# Point mutations in a nanobody against a pyridoxamine 5'-phosphate oxidase family protein

The target was a pyridoxamine 5'-phosphate oxidase family protein from Nitrososphaeria.

Target sequence: MVFDFSFEELNFIVNNECCRLATTSFRNKPHVVPVCYIFVDGCFFISTDYNTKKLKDITNNPFVSLVVDEYVPQNHKGIVVCGDVEIIGRGESFTNIYTRFFNKFDWVRKDPWTEGQAPFLKINPYSKVSWGLKN

Starting nanobody (VHH), numbered sequentially along the chain: QVQLQESGGGLVQAGGSLRLSCKASGITVSEVINTWYRQAPGKERELVALIRLKGRTTTVDSVKGRFTISRDNVQNTVYLEMNNLKPEDTAVYYCNALDPEDNVPYWGQGTQVTVSS

This is the structural model for those sequences.
Amino acid sequence: MVFDFSFEELNFIVNNECCRLATTSFRNKPHVVPVCYIFVDGCFFISTDYNTKKLKDITNNPFVSLVVDEYVPQNHKGIVVCGDVEIIGRGESFTNIYTRFFNKFDWVRKDPWTEGQAPFLKINPYSKVSWGLKN
Amino acid sequence: QVQLQESGGGLVQAGGSLRLSCKASGITVSEVINTWYRQAPGKERELVALIRLKGRTTTVDSVKGRFTISRDNVQNTVYLEMNNLKPEDTAVYYCNALDPEDNVPYWGQGTQVTVSS
């Protein structure tokens, strides 16, 4: 079965910049944090530091979940996405994604970094559930 | 009932090769996400390699170029080809299958790989 986002889901994802990323430790302890993302070629990309809890979790368990939502009373909408994570730390893939982050986010331009200082997480979606997006 | 049975582990000298097998029953390997993990004594379990539904793979940097994950849909089996083995590859290797429909993981019991110097 081919995994695909609907037009409404894609529009919602690209018009938002933040999600809540959930990871688990090898002892099944959950961890959830707010993160900024970009969405490129069907995947979510997230910047992180090498010594974070979320990075340690994905070394042990590459499966993650995230939610993008907009809460307005009586008009709550969102999408939950499950995926597997690749760490992008070096090379052409790193440079391409870094450039996109640099161009999009002022906080990146104000505190830039290079290969080896912080990786990106590439999240490859394999399931989704959305609500409130079909208007 | 879903079962995963690893085999192909053993003792091998540094520079050698092994192929691990993970025979599946109760699931179809082409319909799940398959992963190999390893756990060395005194260390946490770590990801080694993953093969996605459409066949694209990921291997971690420490084994990239030496280890390859693959699957055989006719035999309903997932493989880990391990070449140029090093003593630091010594671990129990586990296969895992994740069903994307219900997000349920299944684990094998593990197979020991020991690389002597």

All structures here were computed, and every binding outcome is a prediction drawn from them, not a measurement.

## 1. R52T

Once R52T was introduced, the predicted interaction with the target weakened sharply. In the starting design, Arg52 in the binder's CDR2 formed salt bridges with the target's Asp84 and Glu86 and packed against the latter. The mutant could not be placed reliably on the target. Threonine is short and uncharged, so it probably left this acidic patch without its partner.

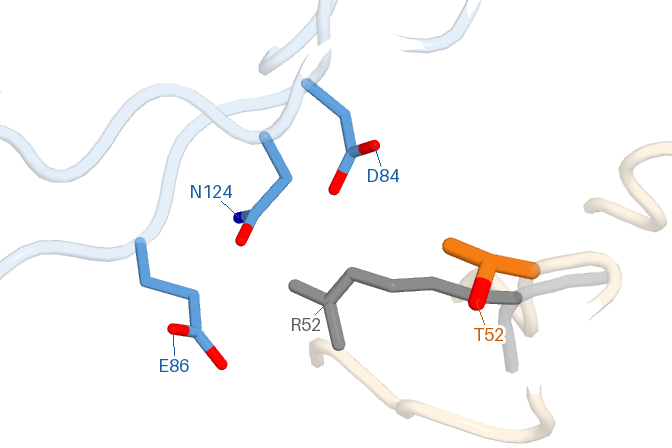
R52T beside target Asp84, Glu86 and Asn124, with the old side chain in gray, the new one in orange and target residues in blue. Only one of the repeated predictions is pictured each time, with dashes for its possible hydrogen bonds; only those that persist from model to model count as bonds in the text.

## 2. R52K

Carrying R52K, the nanobody was predicted to be a much weaker binder than the starting design. Lysine kept the positive charge, yet no trustworthy binding mode emerged. Arginine's flat guanidinium group reaches farther and donates hydrogen bonds in more directions, which may be what let it span the target's Asp84 and Glu86.

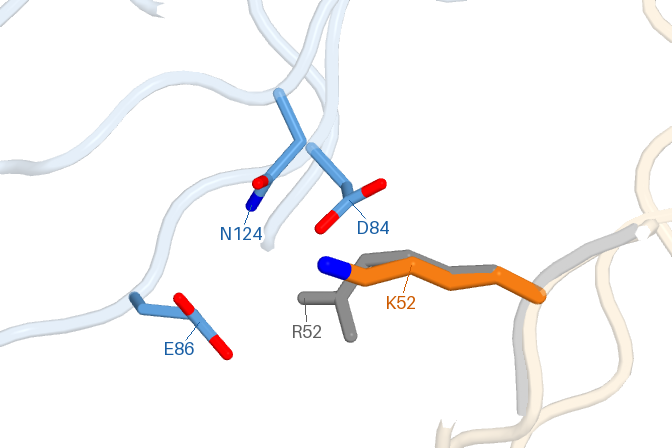
R52K laid onto the earlier design's pose, with target Asp84, Glu86 and Asn124.

## 3. P100N

Applied to the starting design, P100N was predicted to be highly detrimental to binding. Pro100 in the binder's CDR3 had rested against the target's Tyr126, whereas the mutant's placement was uncertain. Proline offers an aromatic ring a nonpolar surface and also restrains the backbone, and a flexible, polar asparagine may have sacrificed both.

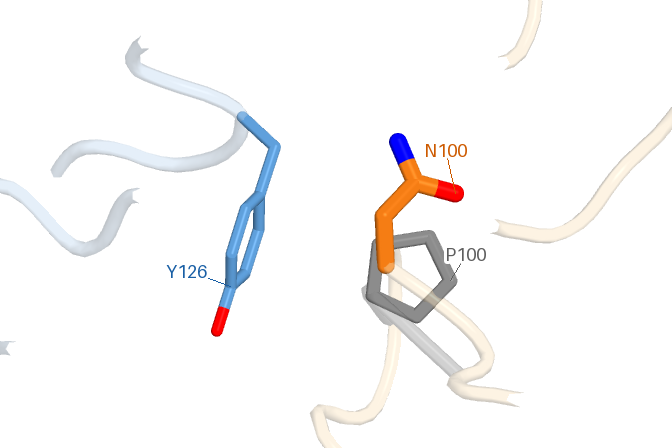
P100N next to target Tyr126.

## 4. N96D

Set against the starting design, the N96D mutant showed inferior predicted binding. Asn96 in the binder's CDR3 had only grazed the target's Phe63, and the mutant gave no dependable complex, so the contacts explain little. One possibility is that a negative charge was poorly tolerated so near a hydrophobic surface.

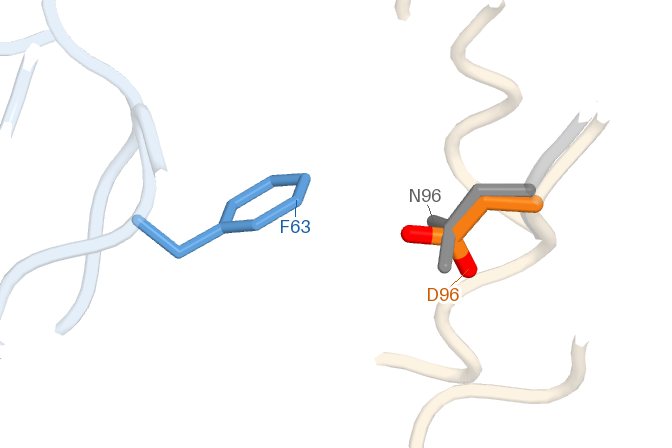
N96D next to target Phe63.

## 5. N103V

With N103V introduced, the modelled affinity fell steeply. Asn103 in the binder's CDR3 had been hydrogen-bonded to the target's Tyr126, and no convincing arrangement was found with valine. Its side chain cannot form hydrogen bonds, and its branching close to the backbone may also have disturbed the loop.

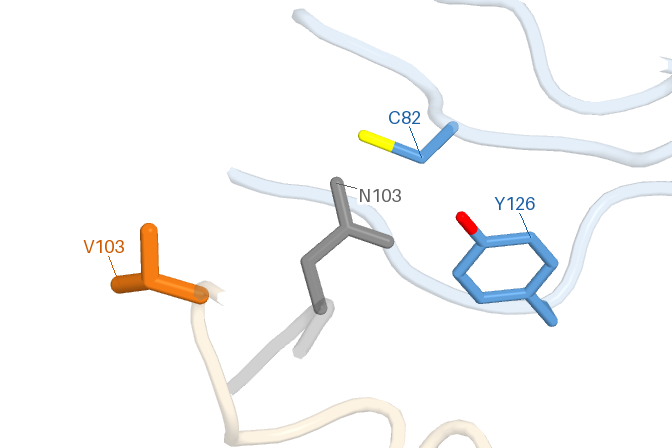
N103V with target Cys82 and Tyr126.

## 6. L50Y

Once L50Y was in place, the computed interaction became far weaker. Leu50 in the binder's CDR2 had nestled against the target's Phe63 and Asp84, between the aromatic and acidic parts of the site. The mutant had no well-defined position on the target, plausibly because a rigid tyrosine ring was too large for that space.

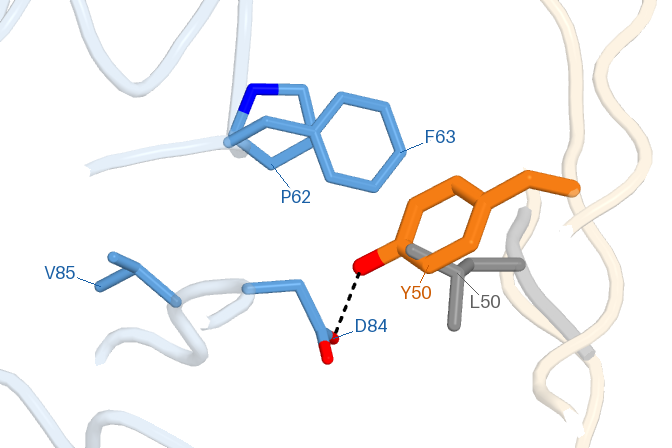
L50Y among target Pro62, Phe63, Asp84 and Val85.

## 7. L98Y

Carrying L98Y, the nanobody was expected to bind far more weakly than the starting design. Leu98 in the binder's CDR3 had lain against the target's Phe63 and Tyr126, but tyrosine's contacts could not be established. Aromatic neighbours do not guarantee that another ring will fit, and this one may have crowded them.

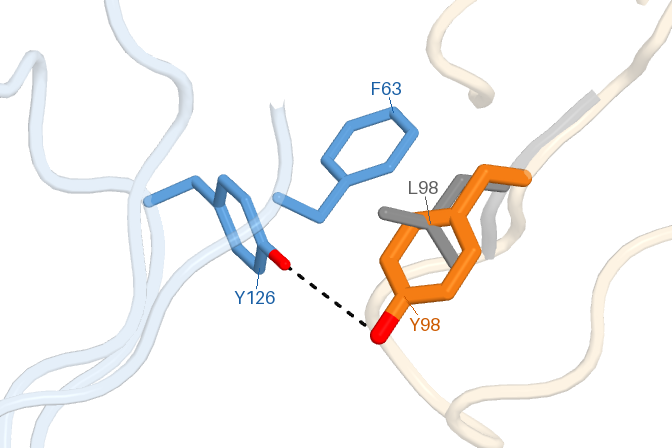
L98Y with target Phe63 and Tyr126.

## 8. L98E

At the same binder position, L98E was predicted to be very harmful to binding. Leucine's packing on the target's Phe63 and Tyr126 gave way to an unreliable model of the complex. Glutamate is not much different in size, so the likelier problem was the cost of stripping water from a charge to bury it against aromatic rings.

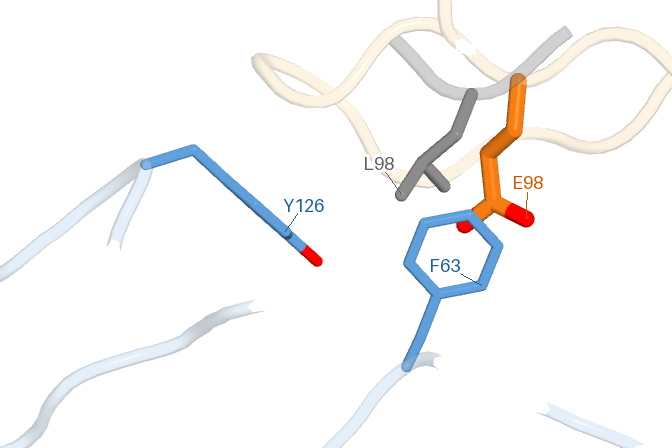
L98E with target Phe63 and Tyr126.

## 9. L98F

Compared with the starting design, the L98F mutant was far inferior in modelled binding. Phenylalanine preserved the hydrophobic character facing the target's Phe63 and Tyr126, but again no credible complex resulted. Taken with tyrosine and glutamate, this suggested that the position needed leucine's size and shape as well as its nonpolar surface.

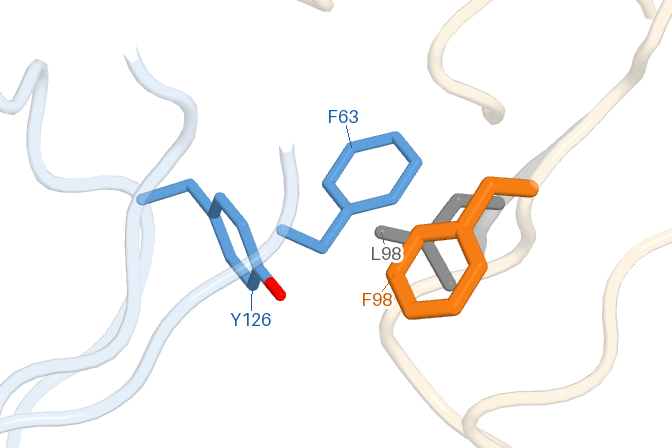
L98F with target Phe63 and Tyr126.

## 10. L50N

With L50N introduced, the predicted affinity dropped a long way. The binder's Leu50 had packed on the target's Phe63 and Asp84, while the asparagine version could not be positioned with confidence. Since a small polar residue and a large aromatic one both fared badly, a snug aliphatic fit seemed to matter here too.

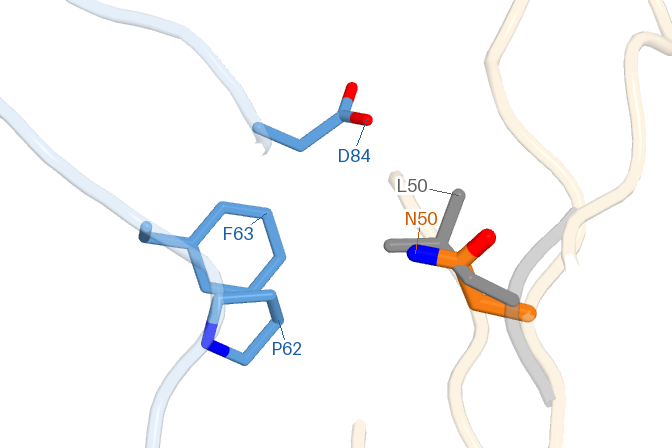
L50N laid onto the earlier design's pose, with target Pro62, Phe63 and Asp84.

## 11. V32T

Once V32T was introduced, the predicted interaction strengthened, and this mutant became the best design so far. Neither valine nor threonine at this CDR1 position kept in contact with the target, so direct contacts do not explain the gain. Elsewhere, the binder's framework residue Glu44 gained a hydrogen bond to the target's Asn60. Exchanging a methyl group for a hydroxyl may have subtly changed the loop or how the nanobody sat.

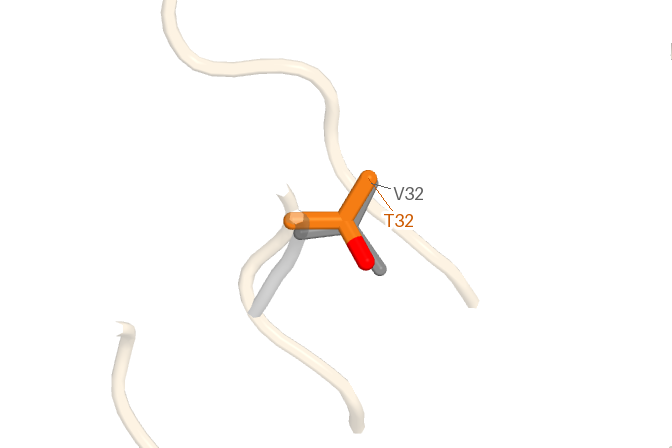
V32T, with no target residue close enough to be drawn.

## 12. T28S

Carrying T28S as well, the nanobody was predicted to bind about as well as the V32T design, and the mutation was not kept. This CDR1 position made no lasting contact with the target as threonine or serine, which fits a neutral result. The binder's Arg52 lost its packing against the target's Asp84, at no evident cost.

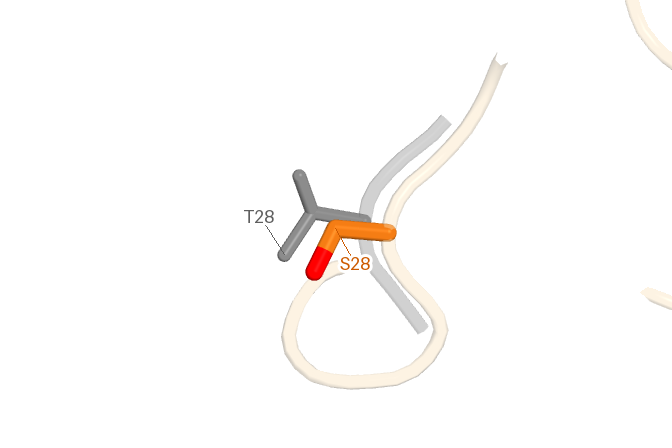
T28S, with no target residue near enough to show.

## 13. R52K

Applied this time to the V32T design, R52K was predicted to be severely detrimental to binding. In that background, the binder's Arg52 had salt bridges to the target's Asp84 and Glu86 and packed against these residues and Asn124. Lysine once more left the binding mode unresolved, reinforcing the inference that positive charge alone was not enough.

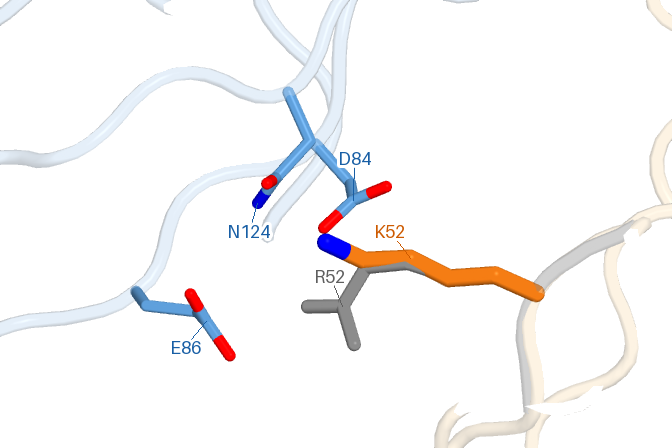
R52K superimposed on the earlier design's pose, with target Asp84, Glu86 and Asn124.

## 14. P105Q

Set against the best design so far, the P105Q mutant showed superior predicted binding, so V32T/P105Q was carried forward. Pro105 in the binder's CDR3 had made no consistent contact, whereas Gln105 packed against the target's Phe63. The binder's Lys54 also came to rest on the target's Val2. The longer side chain probably extended the coverage of the target's aromatic patch, though freeing the backbone from proline could have helped too.

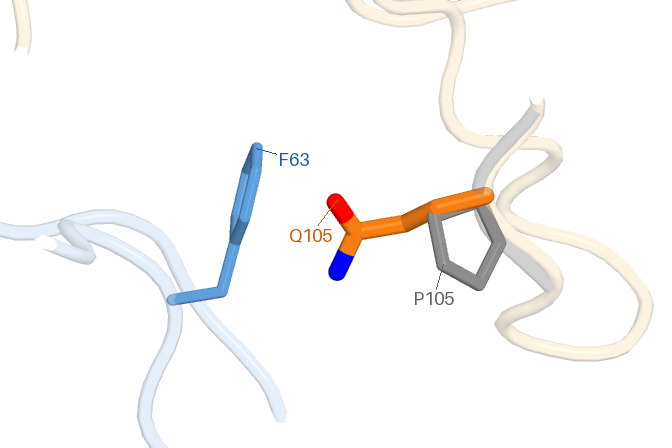
P105Q next to target Phe63.

## 15. N103L

With N103L added to V32T/P105Q, the computed affinity fell, and the mutation was dropped. The binder's Asn103 had both packed against and hydrogen-bonded to the target's Tyr126, and leucine kept only the packing. Elsewhere, binder Leu50 gained contact with target Pro62, while binder Lys54 lost contact with target Val2. Together with N103V, this pointed to the hydrogen bond as something a nonpolar contact could not replace.

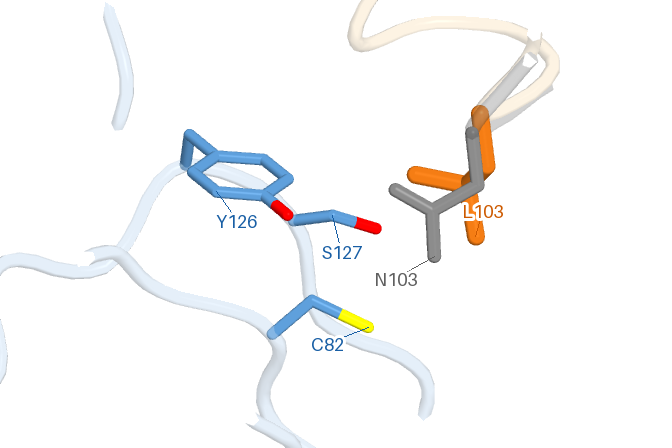
N103L with target Cys82, Tyr126 and Ser127.

## 16. R52L

Once R52L was introduced into V32T/P105Q, the modelled interaction weakened drastically. The binder's Arg52 had combined salt bridges to the target's Asp84 and Glu86 with packing that extended to Asn124, and the mutant yielded no reliable fit. Leucine could offer packing but nothing to pair with carboxylates. Like threonine and lysine, it presumably lacked arginine's combination of reach, charge and hydrogen-bonding geometry.

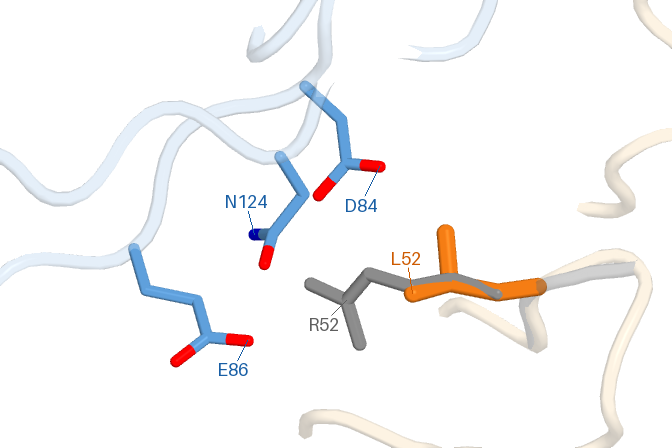
R52L laid onto the earlier design's pose, with target Asp84, Glu86 and Asn124.

## 17. R56T

Carrying R56T, the nanobody was predicted to be a stronger binder than V32T/P105Q, and the mutation was kept. Arg56 in the binder's CDR2 had formed a salt bridge with the target's Glu86 and a hydrogen bond to its Asn124, but it also sat near the target's positively charged Lys122. Thr56 made no persistent contact, and binder Lys54 no longer packed on target Val2. Relief of the charge repulsion may have outweighed these losses, especially as the binder's Arg52 still paired with the target's Glu86.

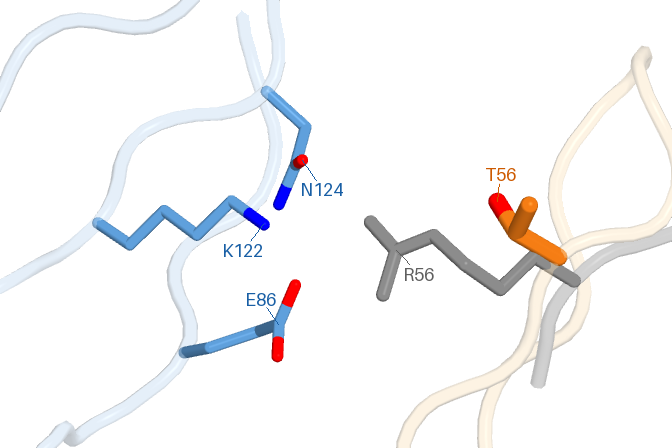
R56T with target Glu86, Lys122 and Asn124.

## The final design and what this target wants

The best design overall was V32T/R56T/P105Q. Its predicted binding was far better than that of the starting nanobody, and its interface was modelled with moderate confidence.

Final sequence: QVQLQESGGGLVQAGGSLRLSCKASGITVSETINTWYRQAPGKERELVALIRLKGTTTTVDSVKGRFTISRDNVQNTVYLEMNNLKPEDTAVYYCNALDPEDNVQYWGQGTQVTVSS

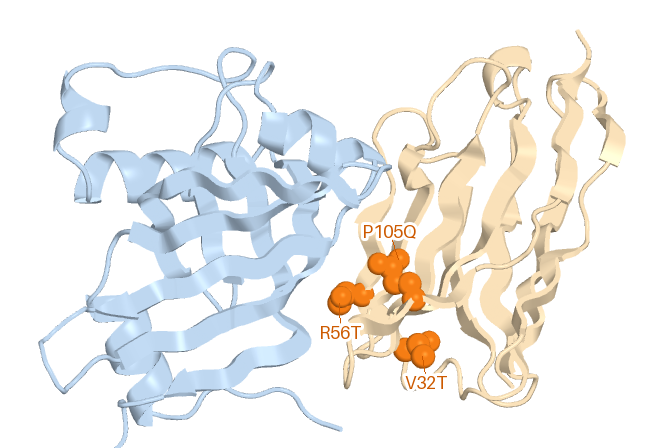
The whole final complex, with the target in pale blue, the binder in pale orange and the V32T/R56T/P105Q side chains as orange spheres.

The predictions favored close, well-fitted packing around the target's Phe63 and Tyr126. The binder's Ile33 and Leu98 touched both rings, its Leu50 and Gln105 lay on the phenylalanine, and its Pro100 and Asn103 met the tyrosine. Leucine was preferred to every alternative tried at binder positions 50 and 98, as were proline at 100 and a hydrogen-bonding asparagine at 103. Glutamine was better than proline at 105.

At the target's acidic Asp84 and Glu86, the predictions favored arginine specifically at binder position 52, with a small, neutral threonine at 56. Threonine was also preferred at binder position 32, outside the direct contacts. The framework completed the modelled interface, although it was never varied. Binder Tyr37 and Leu47 packed on target Pro62, binder Leu47 made a backbone hydrogen bond with target Thr59, binder Arg45 lay against target Phe26, and binder Glu44 paired with target Lys56 and Asn60.

On the binder, the predictions argued against aromatic or polar replacements for Leu50 and Leu98, nonpolar ones for Asn103, and negative charge at positions 96 and 98. They also disfavored a positive side chain near the target's Lys122, even one that made a salt bridge of its own.